Client: My target is the bacterial septation protein SpoVG: MIKILKYRAVNKPPLVGFLDIEIDAWNLEIRDLSMIQMDGKRWFNLPTRPYTNENGEKKYAPIVKFTEDAVKKRFLSAVGHAFDEYCRLHQ

My starting design is a 64-residue minibinder: DEEEEVSDEEYMEAIYGFIIDMAEENGNPRILSLAKKLLSKANDPKEIYKAAKLVFKIIKEEEQ

Computed backbone of the complex, before any changes:
Amino acid sequence: MIKILKYRAVNKPPLVGFLDIEIDAWNLEIRDLSMIQMDGKRWFNLPTRPYTNENGEKKYAPIVKFTEDAVKKRFLSAVGHAFDEYCRLHQ
Amino acid sequence: DEEEEVSDEEYMEAIYGFIIDMAEENGNPRILSLAKKLLSKANDPKEIYKAAKLVFKIIKEEEQ
């Protein structure tokens, strides 16, 4: 089960906020997942860190990464369901 | 309901990740290449937001 520990709302489109979550089965907290909303669709992204490549370009790489796209999609879908429940309980 | 300020850096990180994830999920290597090129040129929130809109638009048009 995924729980939303904290939601930090921002208003800078398409970014709508950040989430801290807990994965209950592992007692694991992941912080600062971003939530994007564009054209009626909602996206969640795993947290990243900055780096500079060999050409001097600033880039960002995931700190946490799933090795299978299907697992990532199921995980982020579960985050979305947890967020919807969080909103229901806080409204 | 409480809205907080976001730094340019936090915004850039979030939108960068969003664009890359969109392009990777799409699976067309030319769209991923375009996304990376746009990101290499986007140096502020206005530019990266324009990049996000363009990549999103191209993906939607491809899906039709």
């Amino acid at each position: 089960m995924i729980k939303i520990l904290k939601y930090r709302a921002v208003n800078k489109p398409p970014l709508v906020g950040f989430l801290d979550i807990e994965i209950d089965a592992w007692n694991l907290e992941i912080r600062d997942l971003s939530m994007i909303q564009m054209d009626g669709k909602r996206w969640f992204n795993l947290p990243t860190r900055p780096y500079t490549n060999e050409n001097g370009e600033k880039k960002y790489a995931p700190i946490v990464k799933f090795t299978e796209d299907a697992v990532k999609k199921r995980f982020l879908s579960a985050v979305g369901h947890a967020f919807d429940e969080y909103c229901r309980l806080h409204q | 309901d409480e809205e907080e300020e976001v730094s340019d850096e936090e915004y850039m990180e979030a939108i960068y990740g969003f664009i890359i994830d969109m392009a990777e999920e799409n699976g067309n290597p030319r769209i991923l290449s375009l996304a990376k090129k746009l990101l290499s040129k986007a140096n502020d929130p206005k530019e990266i937001y324009k990049a996000a809109k363009l990549v999103f638009k191209i993906i939607k048009e491809e899906e039709q």

Where does it sit?

Consultant: Its opening loop runs along target R8 to K12. Helix 1 covers target P13, P14, L15, I36, M38, W43 and Y60, while helix 3 reaches the same prolines and target M38 and D39. All structures and binding effects here are model predictions, not experimental findings.

Client: Does Y11→E/Y16→E/G17→V/F18→L weaken binding? In helix 1, Y11 touches target K12, P13 and L15, Y16 target K59 and Y60, and F18 target I36, M38 and W43. G17 grazes target N45.

Consultant: Yes, predicted binding weakens sharply. E11 forms a salt bridge with target K12 and V17 meets target N45 and Y60, but the mutated positions lose target P13, K59 and M38. Removing three aromatic rings probably sacrifices too much packing.

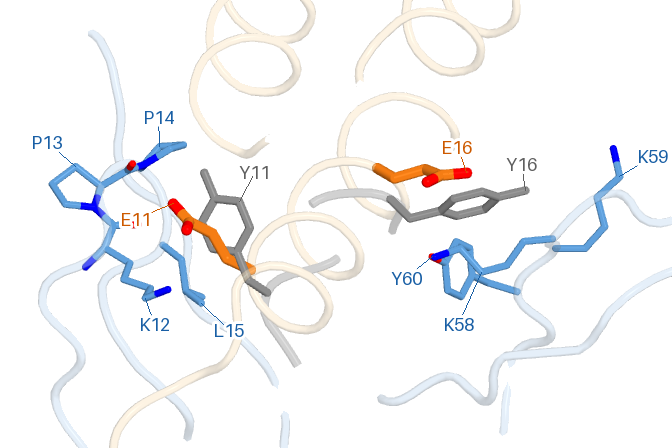
Y11→E/Y16→E near target K12 and Y60, with old side chains gray, new ones orange and target residues blue. Only one of the repeated predictions is pictured each time, with dashes for its possible hydrogen bonds; the description keeps to bonds found in a majority of the models.

Client: Would F18→W/F56→Y be an upgrade? F18 lies on target I36, M38 and W43, and F56, in helix 3, on target M38 and D39.

Consultant: Yes, a predicted upgrade, making this the incumbent, the design later variants build on. W18 adds target P14, while Y56 adds target W43 and a hydrogen bond to target D39. The larger ring may fill the nonpolar patch better, though the new hydroxyl could also contribute.

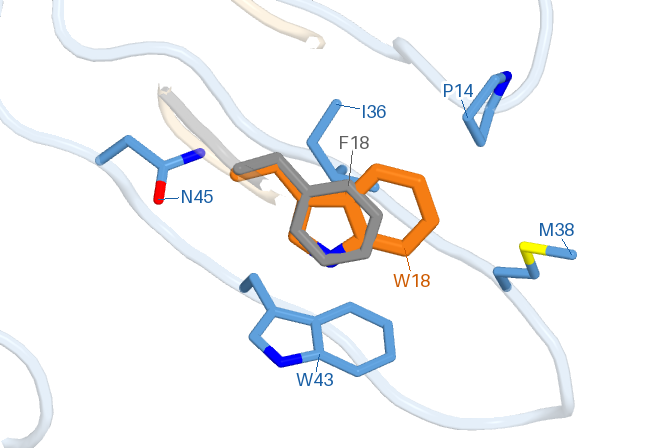
F18→W beside target P14, I36, M38 and W43.

Client: How does E9→A/Y11→N/E13→M/K53→N compare with the incumbent? E9 contacts target K58 and Y60, Y11 the target's proline loop, and E13 target T48 and Y60. K53 skims target M38.

Consultant: It falls far short in the predictions, with no reliable placement on the target. Losing the Y11 ring is a plausible cause, but there are no dependable contacts to interpret.

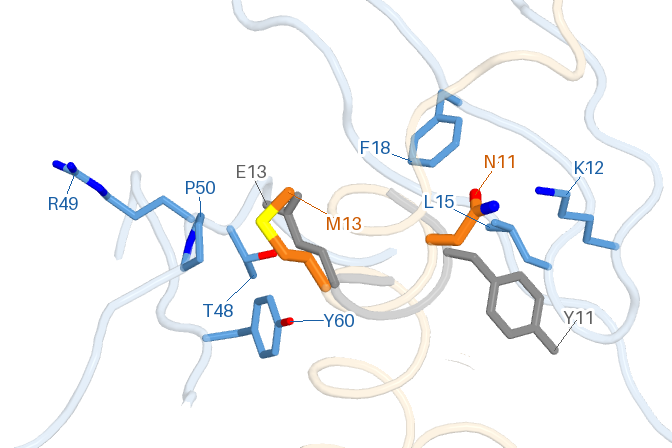
E13→M/Y11→N with target K12, L15, T48 and Y60.

Client: Does Y49→K/V55→I, in helix 3, loosen the interaction? Y49 rests on target P14, and V55 has no lasting contact.

Consultant: No, modelled binding is essentially unaffected, and the incumbent stays. K49 hydrogen-bonds to the target P13 backbone, perhaps offsetting the lost packing. I55 remains unengaged.

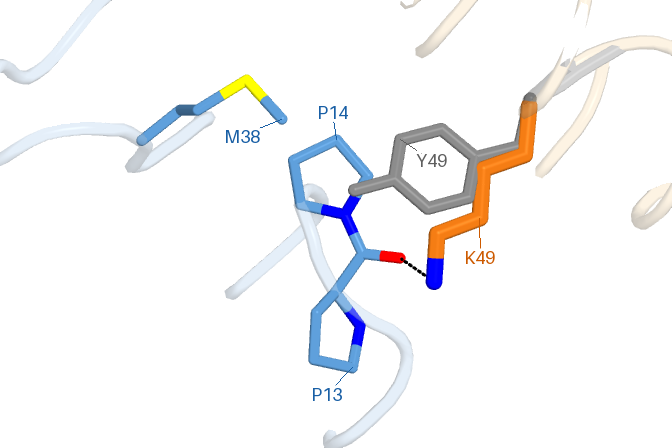
Y49→K beside target P13 and P14.

Client: Suppose we swap in E4→D/E9→G/Y11→F/E24→K. Is that better? E4 holds target R8 and A9, E9 target K58 and Y60, and Y11 hydrogen-bonds to the target P13 backbone. E24 brushes target K72.

Consultant: No, more of a wash in the predictions, so it is not kept. D4, G9 and K24 make little contact, while F11 loses the hydrogen bond but lies against target K12, P14 and L15. The ring seems to matter more than its hydroxyl, and the lost salt bridges look dispensable.

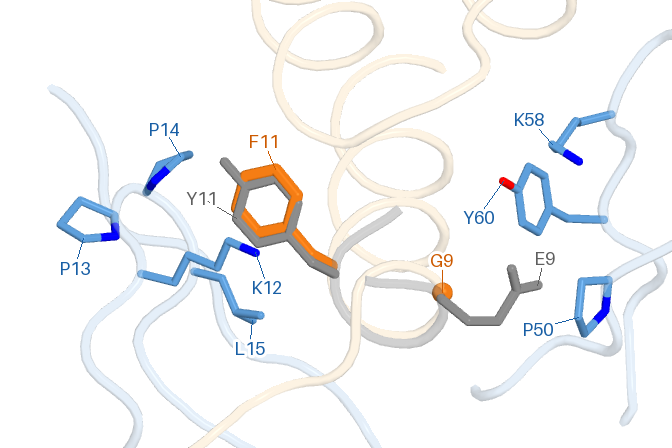
Y11→F/E9→G with target P14, L15, K58 and Y60.

Client: How does E9→P/Y16→L/E25→Q/Y49→R measure up? E9 touches target K58 and Y60, Y16 target K59 and Y60, E25 target K73, and Y49 target P14.

Consultant: Its predicted affinity falls short of the incumbent's. P9 and Q25 disengage, L16 keeps only target Y60, and R49 shifts to target P13. Proline may disturb helix 1, or the Y16 ring may be missed.

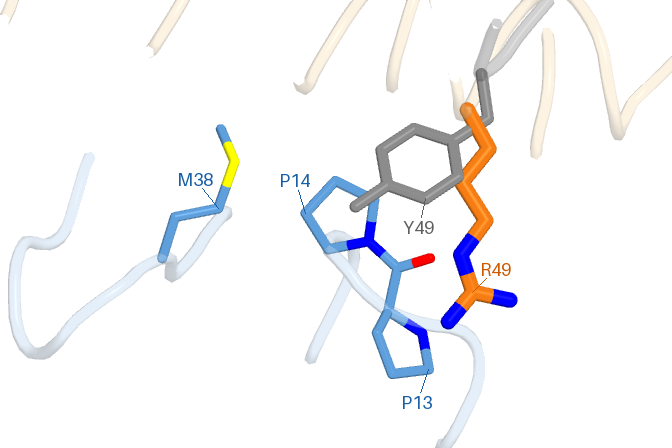
Y49→R beside target P13 and P14.

Client: Does E4→M/E13→R/Y49→K weaken binding? E4 holds target R8 and A9, E13 hydrogen-bonds to target T48, and Y49 covers target P14.

Consultant: No, computed binding is about level, and the incumbent stands. M4 touches target A9, R13 pairs with target D32, and K49 bonds to the target P13 backbone. The new polar contacts may balance those lost.

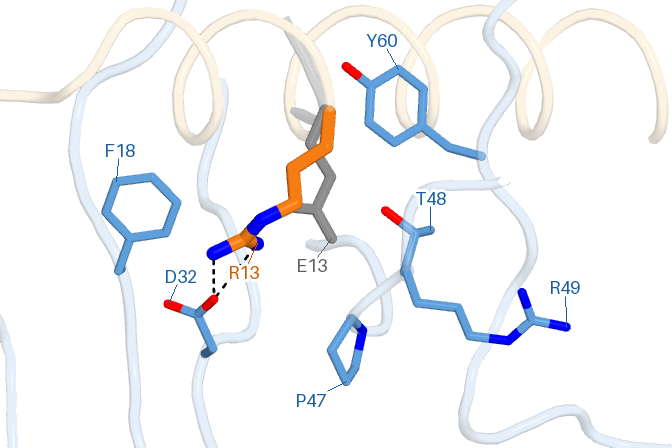
E13→R near target D32, T48 and Y60.

Client: Would E3→Y/E13→N/K53→R be an improvement? E3, in the opening loop, touches target A9 and N11, E13 target T48 and Y60, and K53 hardly reaches target M38.

Consultant: Yes, a predicted improvement, and the new incumbent. Y3 adds target V10 and R53 settles on target M38, while N13 keeps only target Y60. Extra packing is a likely reason, though no single mutation can be credited.

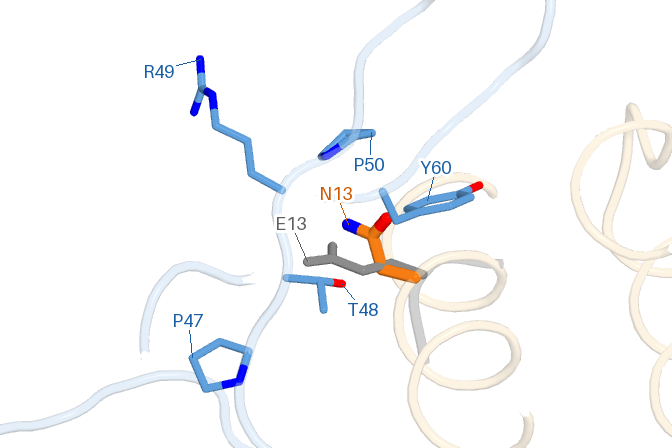
E13→N near target T48 and Y60.

Client: How does D1→N/D21→E/K36→E/K60→E compare? Only D21, in helix 1, has a steady contact, a salt bridge to target K72.

Consultant: It outperforms the incumbent in predicted affinity and replaces it. E21 keeps the bridge and also lies along target K72, E36 grazes target K59, N1 stays free, and N13 gains hydrogen bonds to target T48. Longer reach and more negative charge may suit this lysine-rich surface, even though E21 nears target D69 and E60 target D39.

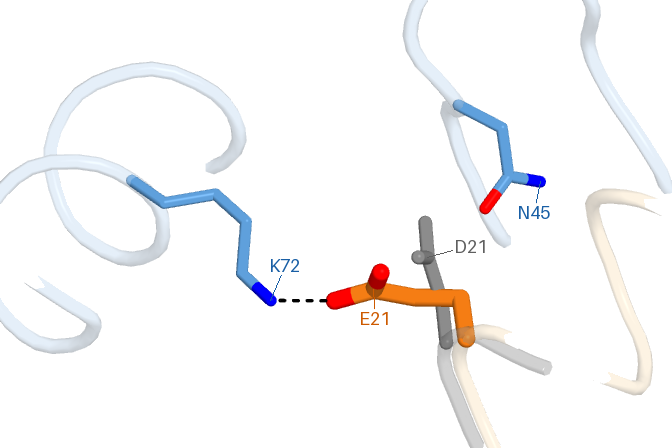
D21→E beside target N45 and K72.

Client: Does E4→S/G17→V/Y56→M cost affinity? E4 contacts target R8 and A9, G17 skims target N45, and Y56 engages target M38, D39 and W43.

Consultant: No, expected affinity hardly moves, and the incumbent remains. S4 preserves the backbone hydrogen bond to target A9. M56 retains only target M38, a loss that V17 may offset by meeting target N45 and T48.

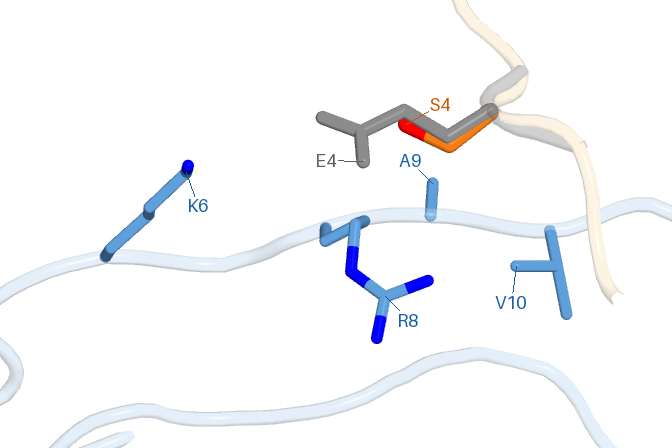
E4→S beside target R8 and A9.

Client: Is M12→H/A14→Y/E21→Q an upgrade? M12 brushes target Y60, A14 sits on target L15, and E21 pairs with target K72.

Consultant: No, a predicted downgrade. H12 reaches target K58, Y14 adds target F18 and S34, and Q21 trades the salt bridge for a hydrogen bond to target N45. That trade may hurt, or bulk at position 14 may shift the binder, since helix 3 also loses contacts.

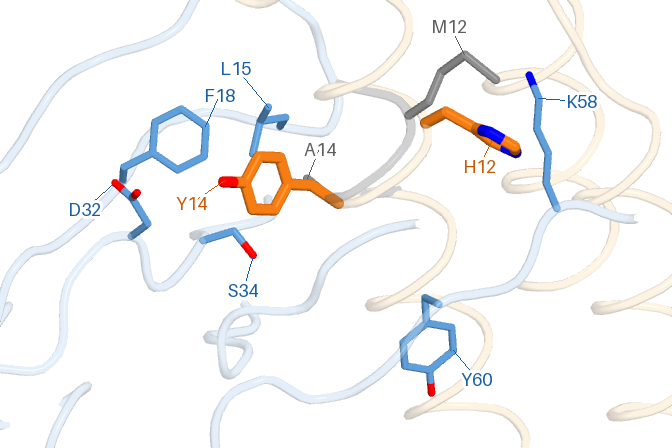
A14→Y/M12→H with target L15, F18, S34 and K58.

Client: Where does V6→L/Y11→K/I15→E/Y56→L stand? V6 touches target V10, K12 and F18, Y11 and I15 the target's proline loop, and Y56 target M38, D39 and W43.

Consultant: Far below the incumbent in predicted binding, with no trustworthy bound arrangement. Placing charges against the largely nonpolar proline loop is a likely problem.

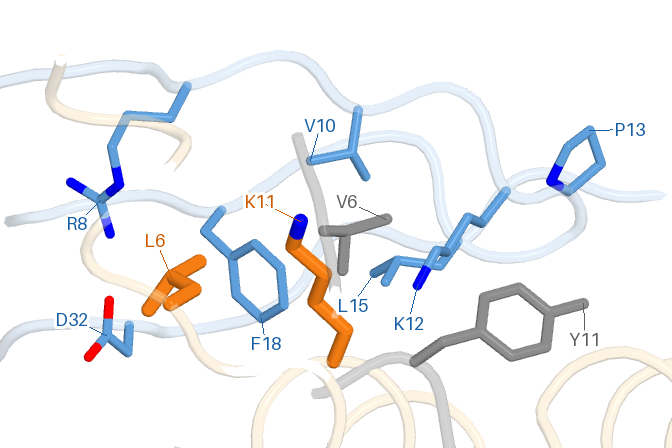
Y11→K/V6→L with target V10, K12, L15 and F18.

Client: Does Y16→H/E21→D/M22→P/Y49→H weaken the interaction? Y16 meets target K59 and Y60, E21 target K72, M22 target W43, and Y49 target P14.

Consultant: Yes, greatly, in the model. H16 keeps only target Y60, D21 loses the salt bridge and P22 leaves target W43, although H49 adds target M38. Proline within helix 1 is my main suspect, because it cannot donate a helical hydrogen bond.

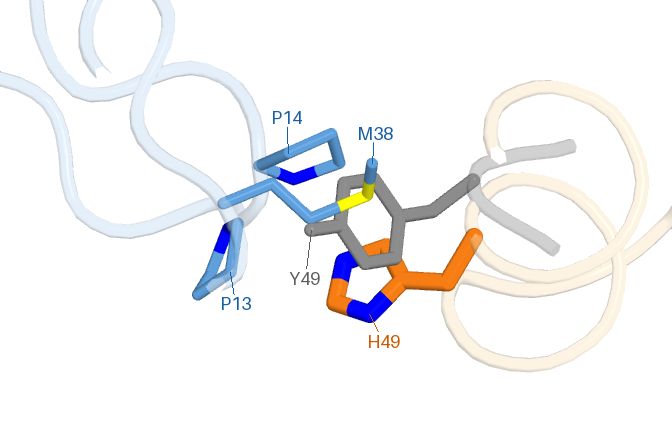
Y49→H near target P14 and M38, with the old binder laid onto the new pose.

Client: Would swapping in N13→Y/W18→I help? N13 contacts target T48 and Y60, and W18 spans target P14, I36, M38 and W43.

Consultant: No, it is a large predicted downgrade. Y13 loses the hydrogen bonds to target T48, and I18 exchanges target P14 and M38 for F44 and N45. Earlier variants manage without those bonds, so the missing tryptophan seems the likelier cause.

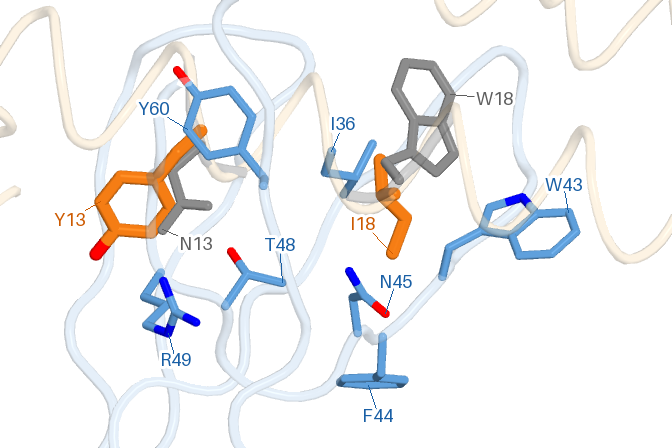
W18→I/N13→Y with target I36, W43, T48 and Y60.

Client: How does E21→K/E25→Y/P45→Q/Y56→I compare? E21 pairs with target K72, E25 grazes target K72 and K73, P45 touches target K12, and Y56 target M38, D39 and W43.

Consultant: Its computed affinity falls far short. Y25 rests on target K73, but K21, Q45 and I56 make only glancing contact. Lysine probably repels target K72, while helix 3 loses packing.

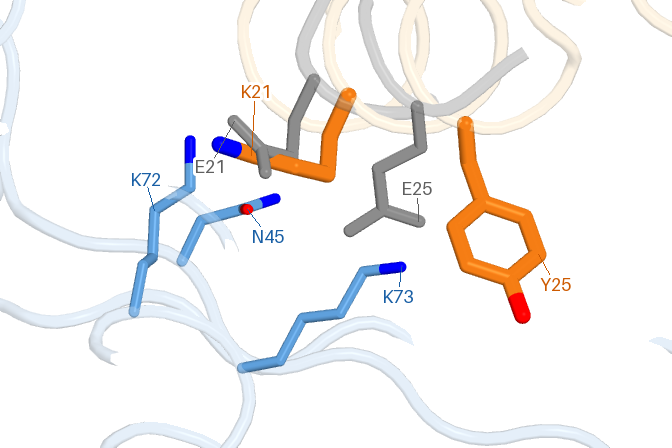
E21→K/E25→Y near target K72 and K73.

Client: Does E2→Q/I15→A/S40→E/E60→K impair binding? E2 skims target A9, I15 covers target P14, S40 in helix 2 hydrogen-bonds to the target K58 backbone, and E60 is near target D39.

Consultant: Yes, predicted binding drops steeply. Q2 changes little, A15 and K60 have no stable contact, and E40 loses the hydrogen bond. Earlier incumbents carry K60, which points toward lost packing at position 15 or a poor fit at 40.

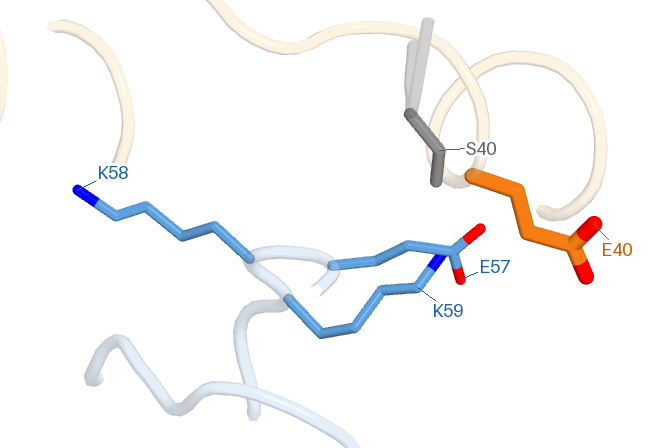
S40→E beside target E57, K58 and K59.

Client: Is Y11→E/E36→R a step up? Y11 engages target K12, P13 and L15, while E36, in helix 2, brushes target K59.

Consultant: No, a predicted step down. E11 still touches target K12 and L15 but loses the bond to target P13, and R36 finds no partner. Glutamate is probably a poor substitute for the ring, though the charge reversal at 36 may contribute.

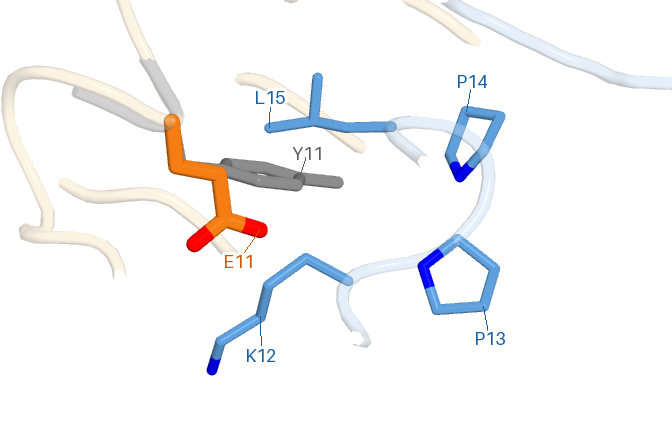
Y11→E beside target K12, P13, P14 and L15.

Client: How does Y11→E/Y16→L fare against the incumbent? Y11 has those same contacts, and Y16 lies on target K59 and Y60.

Consultant: It trails far behind in modelled affinity. E11 again loses target P13, L16 loses target K59, and both I15 and W18 come off target P14. The steeper drop than with Y11→E/E36→R suggests that the Y16 ring matters too.

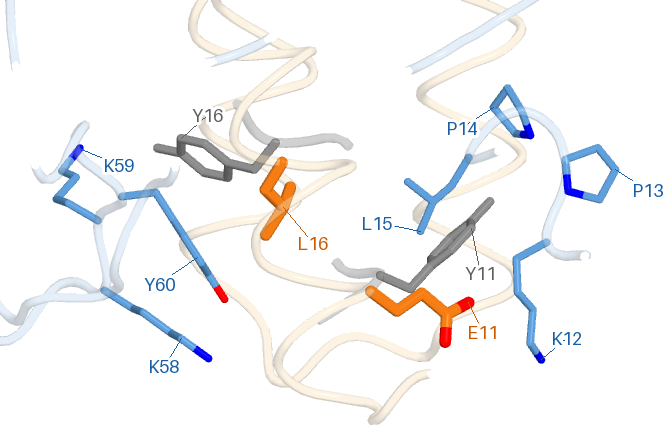
Y11→E/Y16→L with target P13, P14, K59 and Y60.

Client: Which design is best overall?

Consultant: The one carrying D1→N/E3→Y/E13→N/F18→W/D21→E/K36→E/K53→R/F56→Y/K60→E. It has a confidently modelled interface and is predicted to bind far better than the start: NEYEEVSDEEYMNAIYGWIIEMAEENGNPRILSLAEKLLSKANDPKEIYKAARLVYKIIEEEEQ

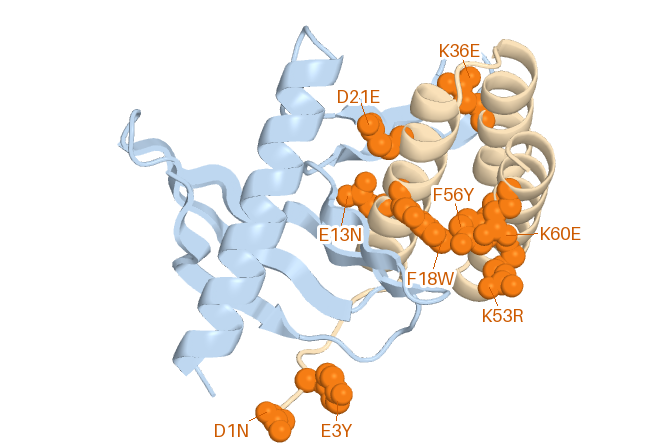
The final complex, with the target pale blue, the binder pale orange and side chains that differ from the start as orange spheres.

Client: What does this target want from a binder?

Consultant: The mutations come in groups, so individual roles are inferences. The predictions favor an aromatic, nonpolar face on helix 1: tyrosine or phenylalanine at 11 and isoleucine at 15 against the target's proline loop, tyrosine at 16 on target K59 and Y60, and tryptophan at 18 across target P14, I36, M38 and W43.

Around that core, they favor glutamate at 21 facing target K72, a small residue at 14, and serine at 40 for the target K58 backbone. Binder Y3, R53 and Y56 add packing in the improved variants, while positions 4, 9, 13 and 49 tolerate some variety.

They disfavor charges at 11 or 15, smaller side chains at 15, 16 or 18, lysine at 21, and proline in helix 1.